Mutating a minibinder against H/ACA ribonucleoprotein complex subunit 2

The target was subunit 2 of the Aspergillus H/ACA ribonucleoprotein complex. Its site was a mostly helical surface, met by helices 2 and 3 of a 65-residue minibinder. All structures and binding outcomes here were predicted computationally, and none was measured.

Target sequence: MRPVFDAVCPMADETLTQEILDLLQQCTQNQQVKKGANEATKSVKHGLSELIVLAGNTDPLAILLHIPALCESKNVPYIFVPSRLALGRACGVKRGVIAVSINSSEASELAAQIRSLKDKKERLAI

Starting binder: SEEMFEEIRAKIRELAGGDPELLRSLMAARKVVRRIYEANKDVMSDEDAEQEFDIAAEGLIDIAN

Predicted structure:
């Protein structure tokens, strides 16, 4: 297995991955999640995205590379998790999902958790 | 190689066509591809990196239109 993104883009470790997936499950129930590359792209373009989560085992990886580029140009944080199947399960589907957007909401109970993940991602920027 | 990434930069100027938002996105794509290339230089050729950029750029151009 040759993960193309591991060395240059932030990949969440096992603990952070589980935190991201747990939050995604809660955000899905609160209707704050957009699933799929097209919906995630639209969320970033329209300024709705708080955090983009990408699957590091996307094959071929080229199909999602416009999303990190768009995120950097619009200053939207993004992070990779290792498995598209795990990402899909967190969002309530049985198929793999390569990209997910966590969008903003007025629901304050999740806002602090989203901010905590953004802070943890920032600490990985070494 | 540095030469290849300079060719990509020249291509970006043509692709952006004076659109500053698209220019920023294409330059970001070049940066993303360069990070991947540097991390995978044992297995990723210059041609592979150019292909990755071309695919990402096509997506960004479609978004701008």
């Amino acid at each position: 297995m040759r993960p193309v993104f591991d060395a240059v883009c932030p990949m969440a470790d096992e603990t952070l991955t589980q935190e991201i997936l747990d939050l995604l499950q809660q955000c899905t129930q609160n209707q704050q999640v957009k699933k799929g590359a097209n919906e995630a792209t639209k969320s970033v373009k329209h300024g709705l995205s708080e955090l983009i989560v990408l699957a590091g085992n996307t094959d071929p990886l080229a199909i999602l590379l416009h999303i990190p580029a768009l995120c950097e140009s619009k200053n939207v944080p993004y992070i990779f998790v290792p498995s598209r199947l795990a990402l899909g399960r967190a969002c309530g589907v049985k198929r793999g999902v390569i990209a997910v957007s966590i969008n903003s909401s007025e629901a304050s109970e999740l806002a602090a958790q989203i901010r905590s993940l953004k802070d943890k991602k920032e600490r990985l920027a070494i | 190689s540095e030469e290849m990434f300079e060719e990509i930069r020249a291509k970006i100027r043509e692709l952006a066509g004076g659109d500053p938002e698209l220019l920023r996105s294409l330059m970001a794509a070049r940066k993303v591809v360069r990070r991947i290339y540097e991390a995978n230089k044992d297995v990723m050729s210059d041609e592979d990196a150019e292909q990755e950029f071309d695919i990402a750029a096509e997506g960004l151009i479609d978004i701008a239109n």

Initially, binder helix 2 lay against target Pro68 and Ala69 and formed salt bridges with target Glu72 and Lys74. Helix 3 covered target Ala62, Leu65 and His66, ending by target Thr41 and Lys45. All mutations were in the binder, each made on the best design so far, called the working design.

The first design combined A29L and V32I in helix 2, where Ala29 grazed target Ala69 and Val32 rested on target Pro68. Computed binding went up, and both mutations were kept. Leu29 packed against target Leu65 and Ala69, and Ile32 against target Pro68 and Ala69, although binder Glu52 left target Leu65. The larger side chains probably filled this nonpolar patch better, but their contributions were not separated.

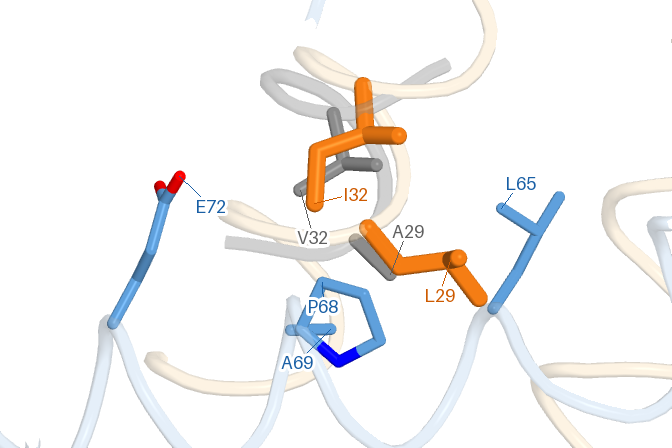
A29L and V32I beside target Leu65, Pro68, Ala69 and Glu72, with old side chains gray, new ones orange and target residues blue. These views use one predicted model apiece and draw its polar contacts as dashes; the description keeps to bonds found in a majority of the models.

Next came E52D and A56F in helix 3. Glu52 had touched target Ala62 and hydrogen-bonded to its backbone, while Ala56 sat on target Leu65. The pair scored far below the working design and gave no reliable pose. Aspartate may have been too short, or phenylalanine too bulky.

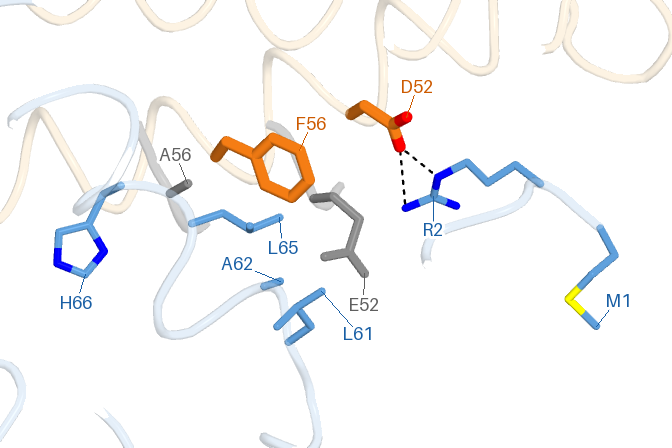
E52D and A56F near target Leu61, Ala62, Leu65 and His66.

S25L and L60F replaced a helix 2 serine hydrogen-bonded to target Ser73 and a helix 3 leucine touching target His66, Ala69 and Leu70. Computed binding went down. Leu25 reached target Leu70, which Phe60 no longer touched. The binder also lost its salt bridge to target Lys74 and some packing by its own Leu29 and Ala56, suggesting that the added bulk disturbed the surrounding fit.

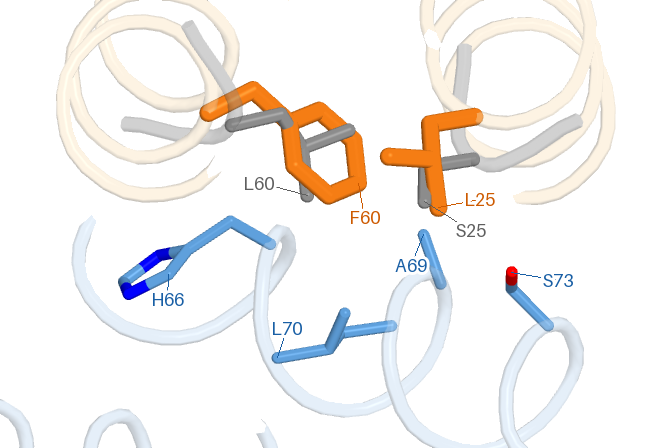
S25L and L60F with target His66, Ala69, Leu70 and Ser73.

E52L exchanged the glutamate bonded to the backbone of target Ala62 for a branched, nonpolar residue. It was predicted to be deleterious. Leu52 hardly reached that alanine, and the binder shifted, rearranging its contacts with target His66 and losing one with target Thr41. Leucine apparently gave up the hydrogen bond without supplying packing in return.

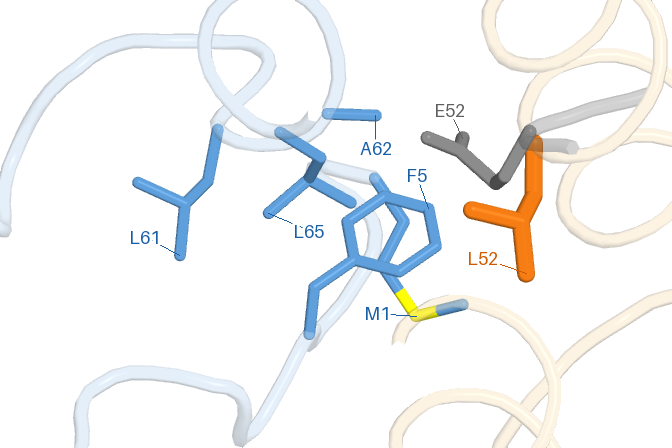
E52L near target Phe5, Leu61, Ala62 and Leu65.

A56K put a long, charged side chain where alanine had met target Leu65. Computed binding fell sharply, and the binder could not be placed with confidence. Burying a charge against that leucine was a plausible cause.

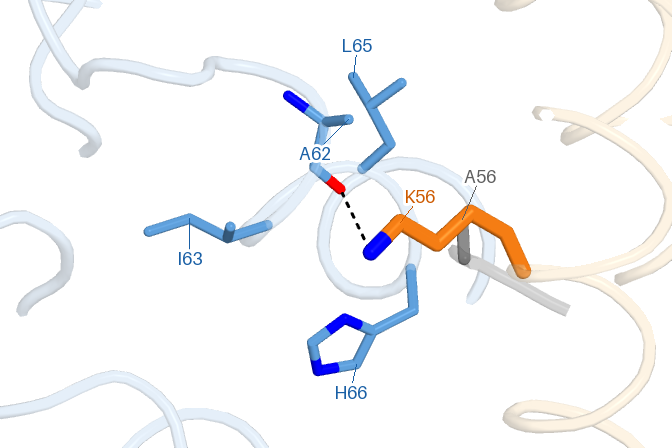
A56K among target Ala62, Ile63, Leu65 and His66.

In helix 2, L29V shortened the leucine lying on target Leu65 and Ala69, and R35W replaced an arginine that brushed target Val8 and Glu72. This scored far below the working design. With no dependable pose, lost packing at position 29 could not be distinguished from crowding by tryptophan.

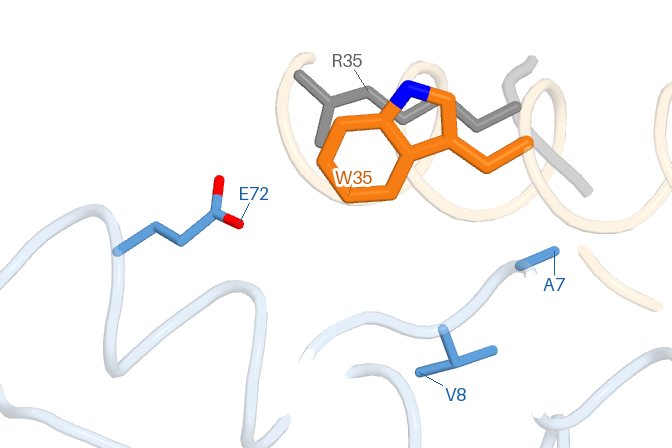
R35W beside target Ala7, Val8 and Glu72.

L29I changed the same leucine, this time alongside I36T, whose isoleucine had contacted target Val8 and Leu65. The combination was predicted to be strongly deleterious, and its pose was uncertain. Like valine, isoleucine branches close to the backbone and may have fitted position 29 poorly, though a polar threonine in a nonpolar contact could also have been responsible.

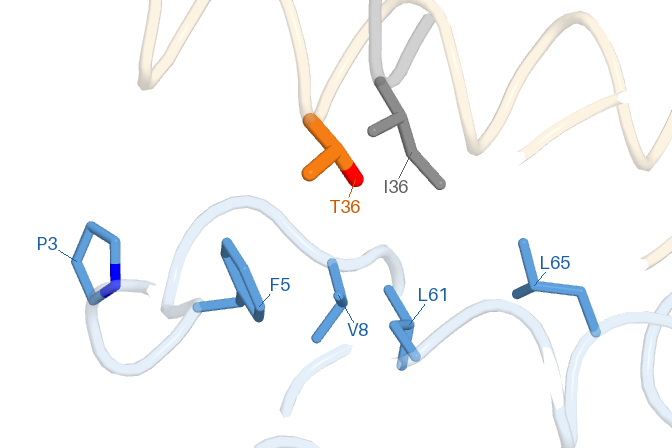
I36T near target Phe5, Val8, Leu61 and Leu65.

G59K added a side chain in helix 3, where glycine had only skimmed target His66. Computed binding rose, and this became the working design. Lys59 and binder Ala56 now both packed against that histidine, while helix 2 lost contacts with target Val4, Val8 and Ser73. Lysine's hydrocarbon stem probably supplied useful packing, and replacing glycine may also have steadied the helix.

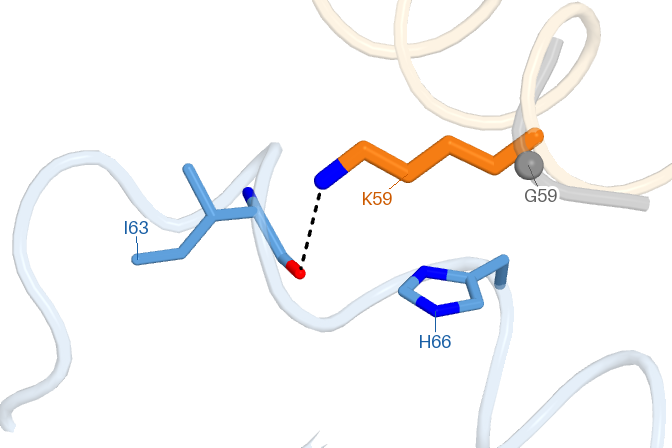
G59K with target Ile63 and His66.

A39S and L60M altered a helix 2 alanine with no consistent partner and a leucine resting on target His66. Computed binding dropped steeply. Ser39 grazed target Ala7, Met60 touched target His66 and Ala69, and binder Ala56 lost the histidine. These modest changes did not explain so large a drop.

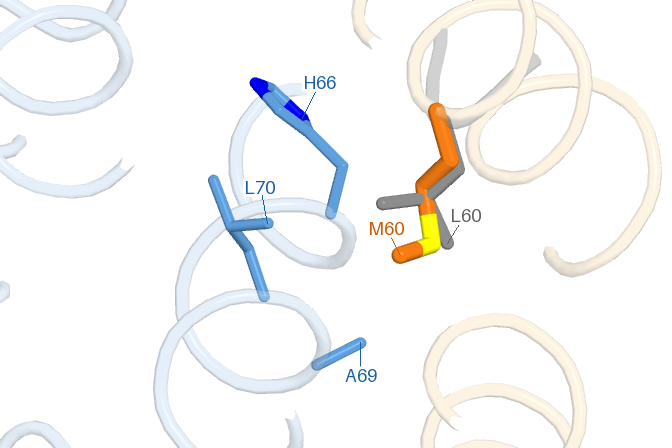
L60M beside target His66, Ala69 and Leu70.

E21Q removed the charge from the helix 2 glutamate paired with target Lys74. It was predicted to be neutral and was not kept. Gln21 and binder Ser25 both hydrogen-bonded to target Ser73, perhaps offsetting the lost salt bridge.

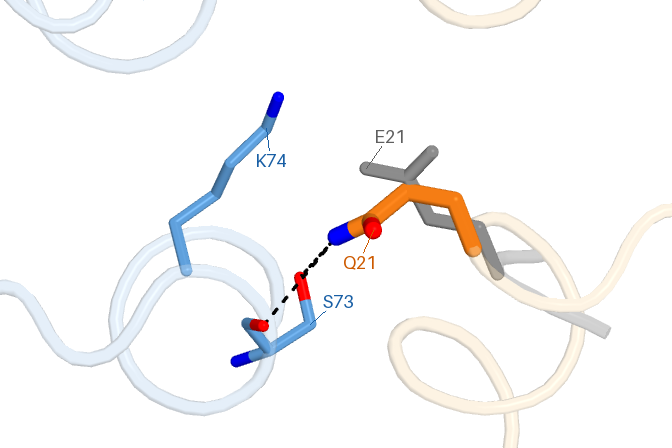
E21Q near target Ser73 and Lys74.

K31Y and A56I replaced a helix 2 lysine bridged to target Glu72 and the alanine against target Leu65 and His66. The result scored level with the working design, which was retained. Tyr31 found no lasting partner, whereas Ile56 kept alanine's contacts and added target Ala62. Binder Leu29 lost its packing and binder Glu52 its hydrogen bond, so gains and losses may have cancelled.

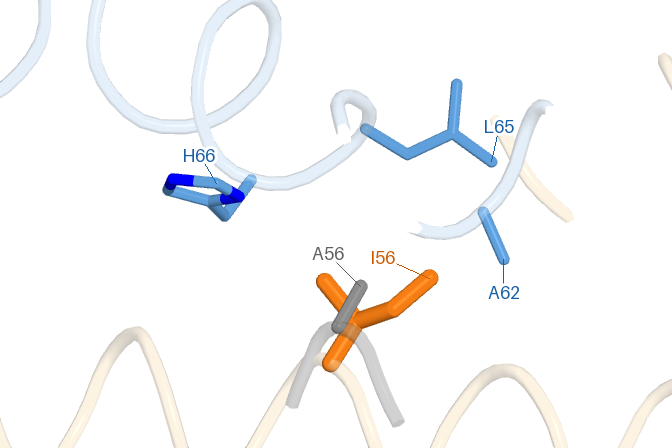
A56I with target Ala62, Leu65 and His66.

I63R came near the end of helix 3, where binder Ile63 lay against target Thr41 and Lys45 and made a backbone hydrogen bond to the latter. Computed binding went down. Arg63 kept that bond and the threonine contact, bonded to target Asn38 and touched target His66. However, it no longer packed against target Lys45, and binder Glu52 and Ala56 each lost a contact. A positive charge near that lysine may have been unfavorable.

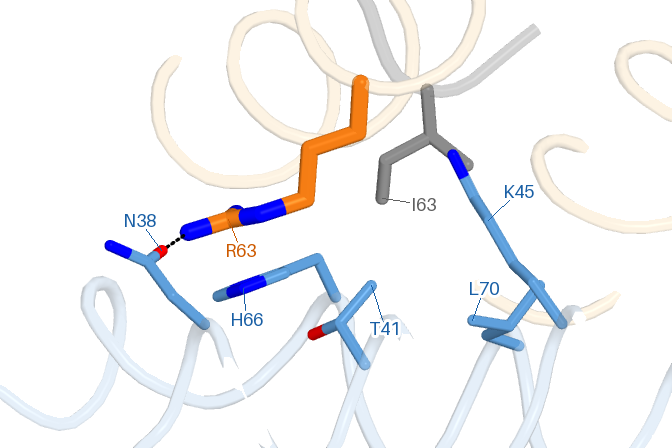
I63R among target Asn38, Thr41, Lys45 and His66.

S25I and R35N changed two loosely engaged residues, Ser25 near target Ala69 and Ser73, and Arg35 near target Ala7. The design scored below the working design. Ile25 packed against both of serine's neighbors, and Asn35 remained marginal, so the contacts offered no clear explanation.

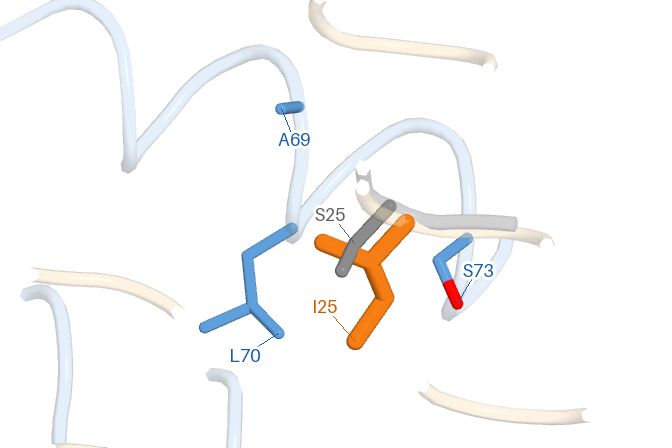
S25I beside target Ala69, Leu70 and Ser73.

E52M placed methionine where glutamate still touched target Ala62 and bonded to its backbone. The mutation was predicted to be beneficial and was carried forward. Met52 gave up the bond but packed against both target Ala62 and Leu65. Its flexible, unbranched chain probably reached a surface that leucine, tried before G59K, had missed.

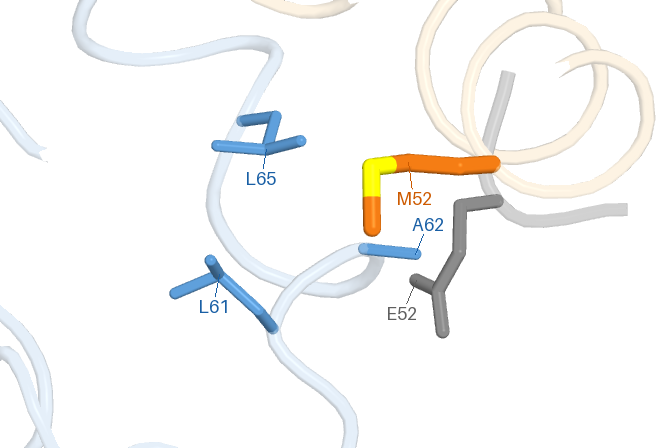
E52M with target Leu61, Ala62 and Leu65.

A28F enlarged a helix 2 alanine lying on target Ala69 and Glu72. Computed binding was essentially unchanged, and alanine stayed. Phe28 kept those contacts and, with binder Arg24 and Ser25, engaged target Ser73. The loss of binder Lys31's salt bridge may have balanced these gains.

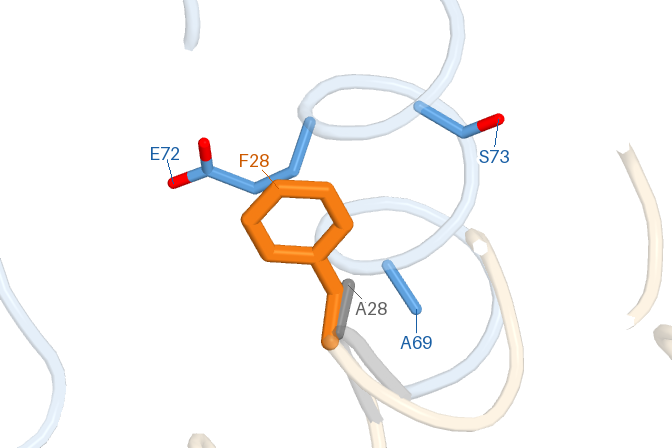
A28F near target Ala69, Glu72 and Ser73.

I63T substituted a smaller, polar residue for the isoleucine on target Thr41 and Lys45. It scored about the same and was not adopted. Thr63 retained the threonine contact and the backbone hydrogen bond, suggesting that packing against the lysine was dispensable.

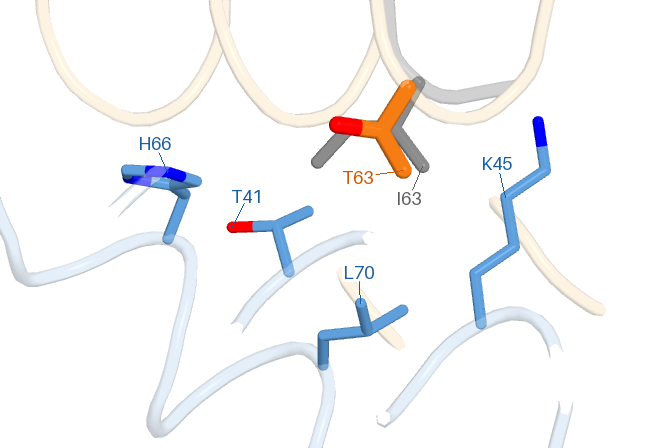
I63T beside target Thr41, Lys45, His66 and Leu70.

I36V trimmed the helix 2 isoleucine touching target Leu65. The predicted effect was neutral, so the working design stood. Val36 instead met target Phe5 and Leu61, and binder Met52 also reached that phenylalanine, apparently an even trade of nonpolar contacts.

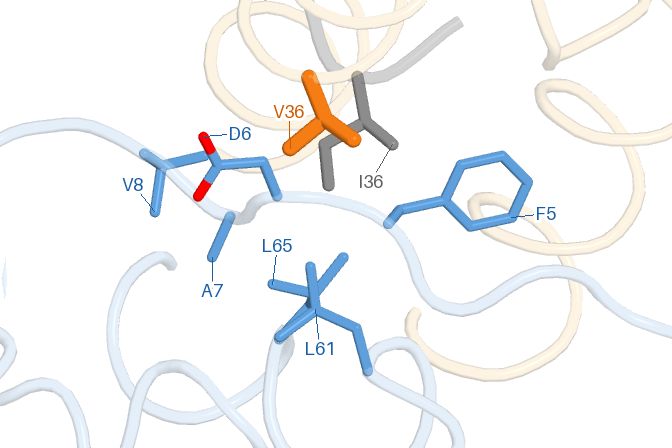
I36V among target Phe5, Val8, Leu61 and Leu65.

I32Q and A39M replaced the isoleucine on target Pro68 and Ala69 and the alanine now touching target Ala7. Computed binding went far down, with no trustworthy pose. A polar amide probably suited the nonpolar patch poorly, although methionine's bulk could also have contributed.

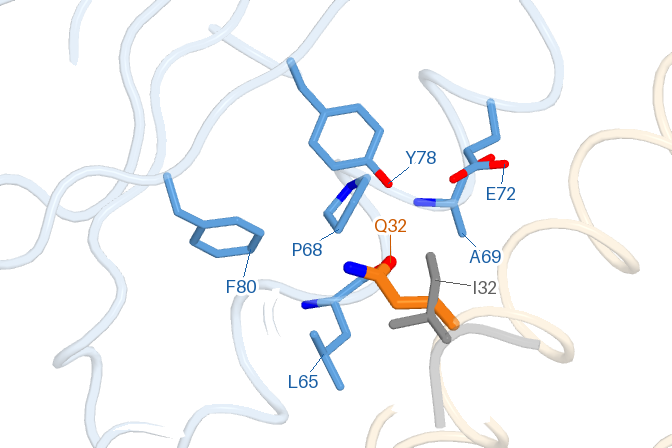
I32Q laid onto the working design's pose, near target Leu65, Pro68, Ala69 and Tyr78.

The best design carried A29L, V32I, E52M and G59K. It scored far above the start, with a confidently predicted interface.

Final binder: SEEMFEEIRAKIRELAGGDPELLRSLMALRKIVRRIYEANKDVMSDEDAEQMFDIAAEKLIDIAN

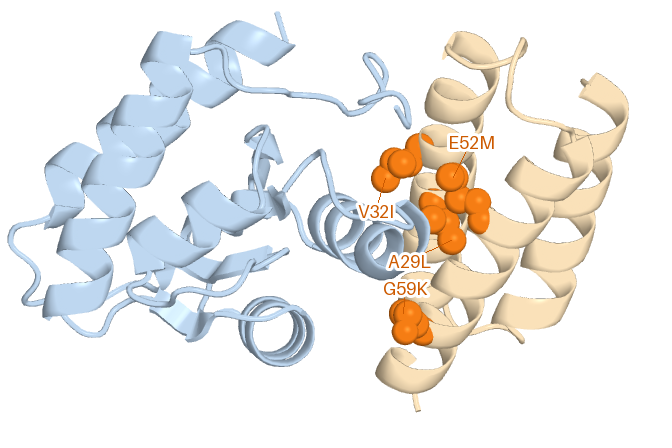
The final complex, with the target pale blue, the binder pale orange and the mutated side chains as orange spheres.

Overall, the predictions favored well-fitted nonpolar packing across target Ala62, Leu65, His66, Pro68 and Ala69. On binder helix 2, that meant leucine at 29 together with isoleucine at 32, supported by isoleucine or valine at 36. On helix 3, it meant methionine at 52, lysine rather than glycine at 59, and alanine at 56, where isoleucine was tolerated in one pairing. The edges were more permissive, accepting glutamine at 21, phenylalanine at 28 and threonine at 63, and neither salt bridge appeared essential on its own.

The predictions disfavored leucine at binder position 52, lysine at 56 and arginine at 63. Paired mutations also argued, less directly, against valine or isoleucine at 29, polar residues at 32 or 36, phenylalanine at 56, large nonpolar residues at 25, and replacing binder Arg35 or Leu60.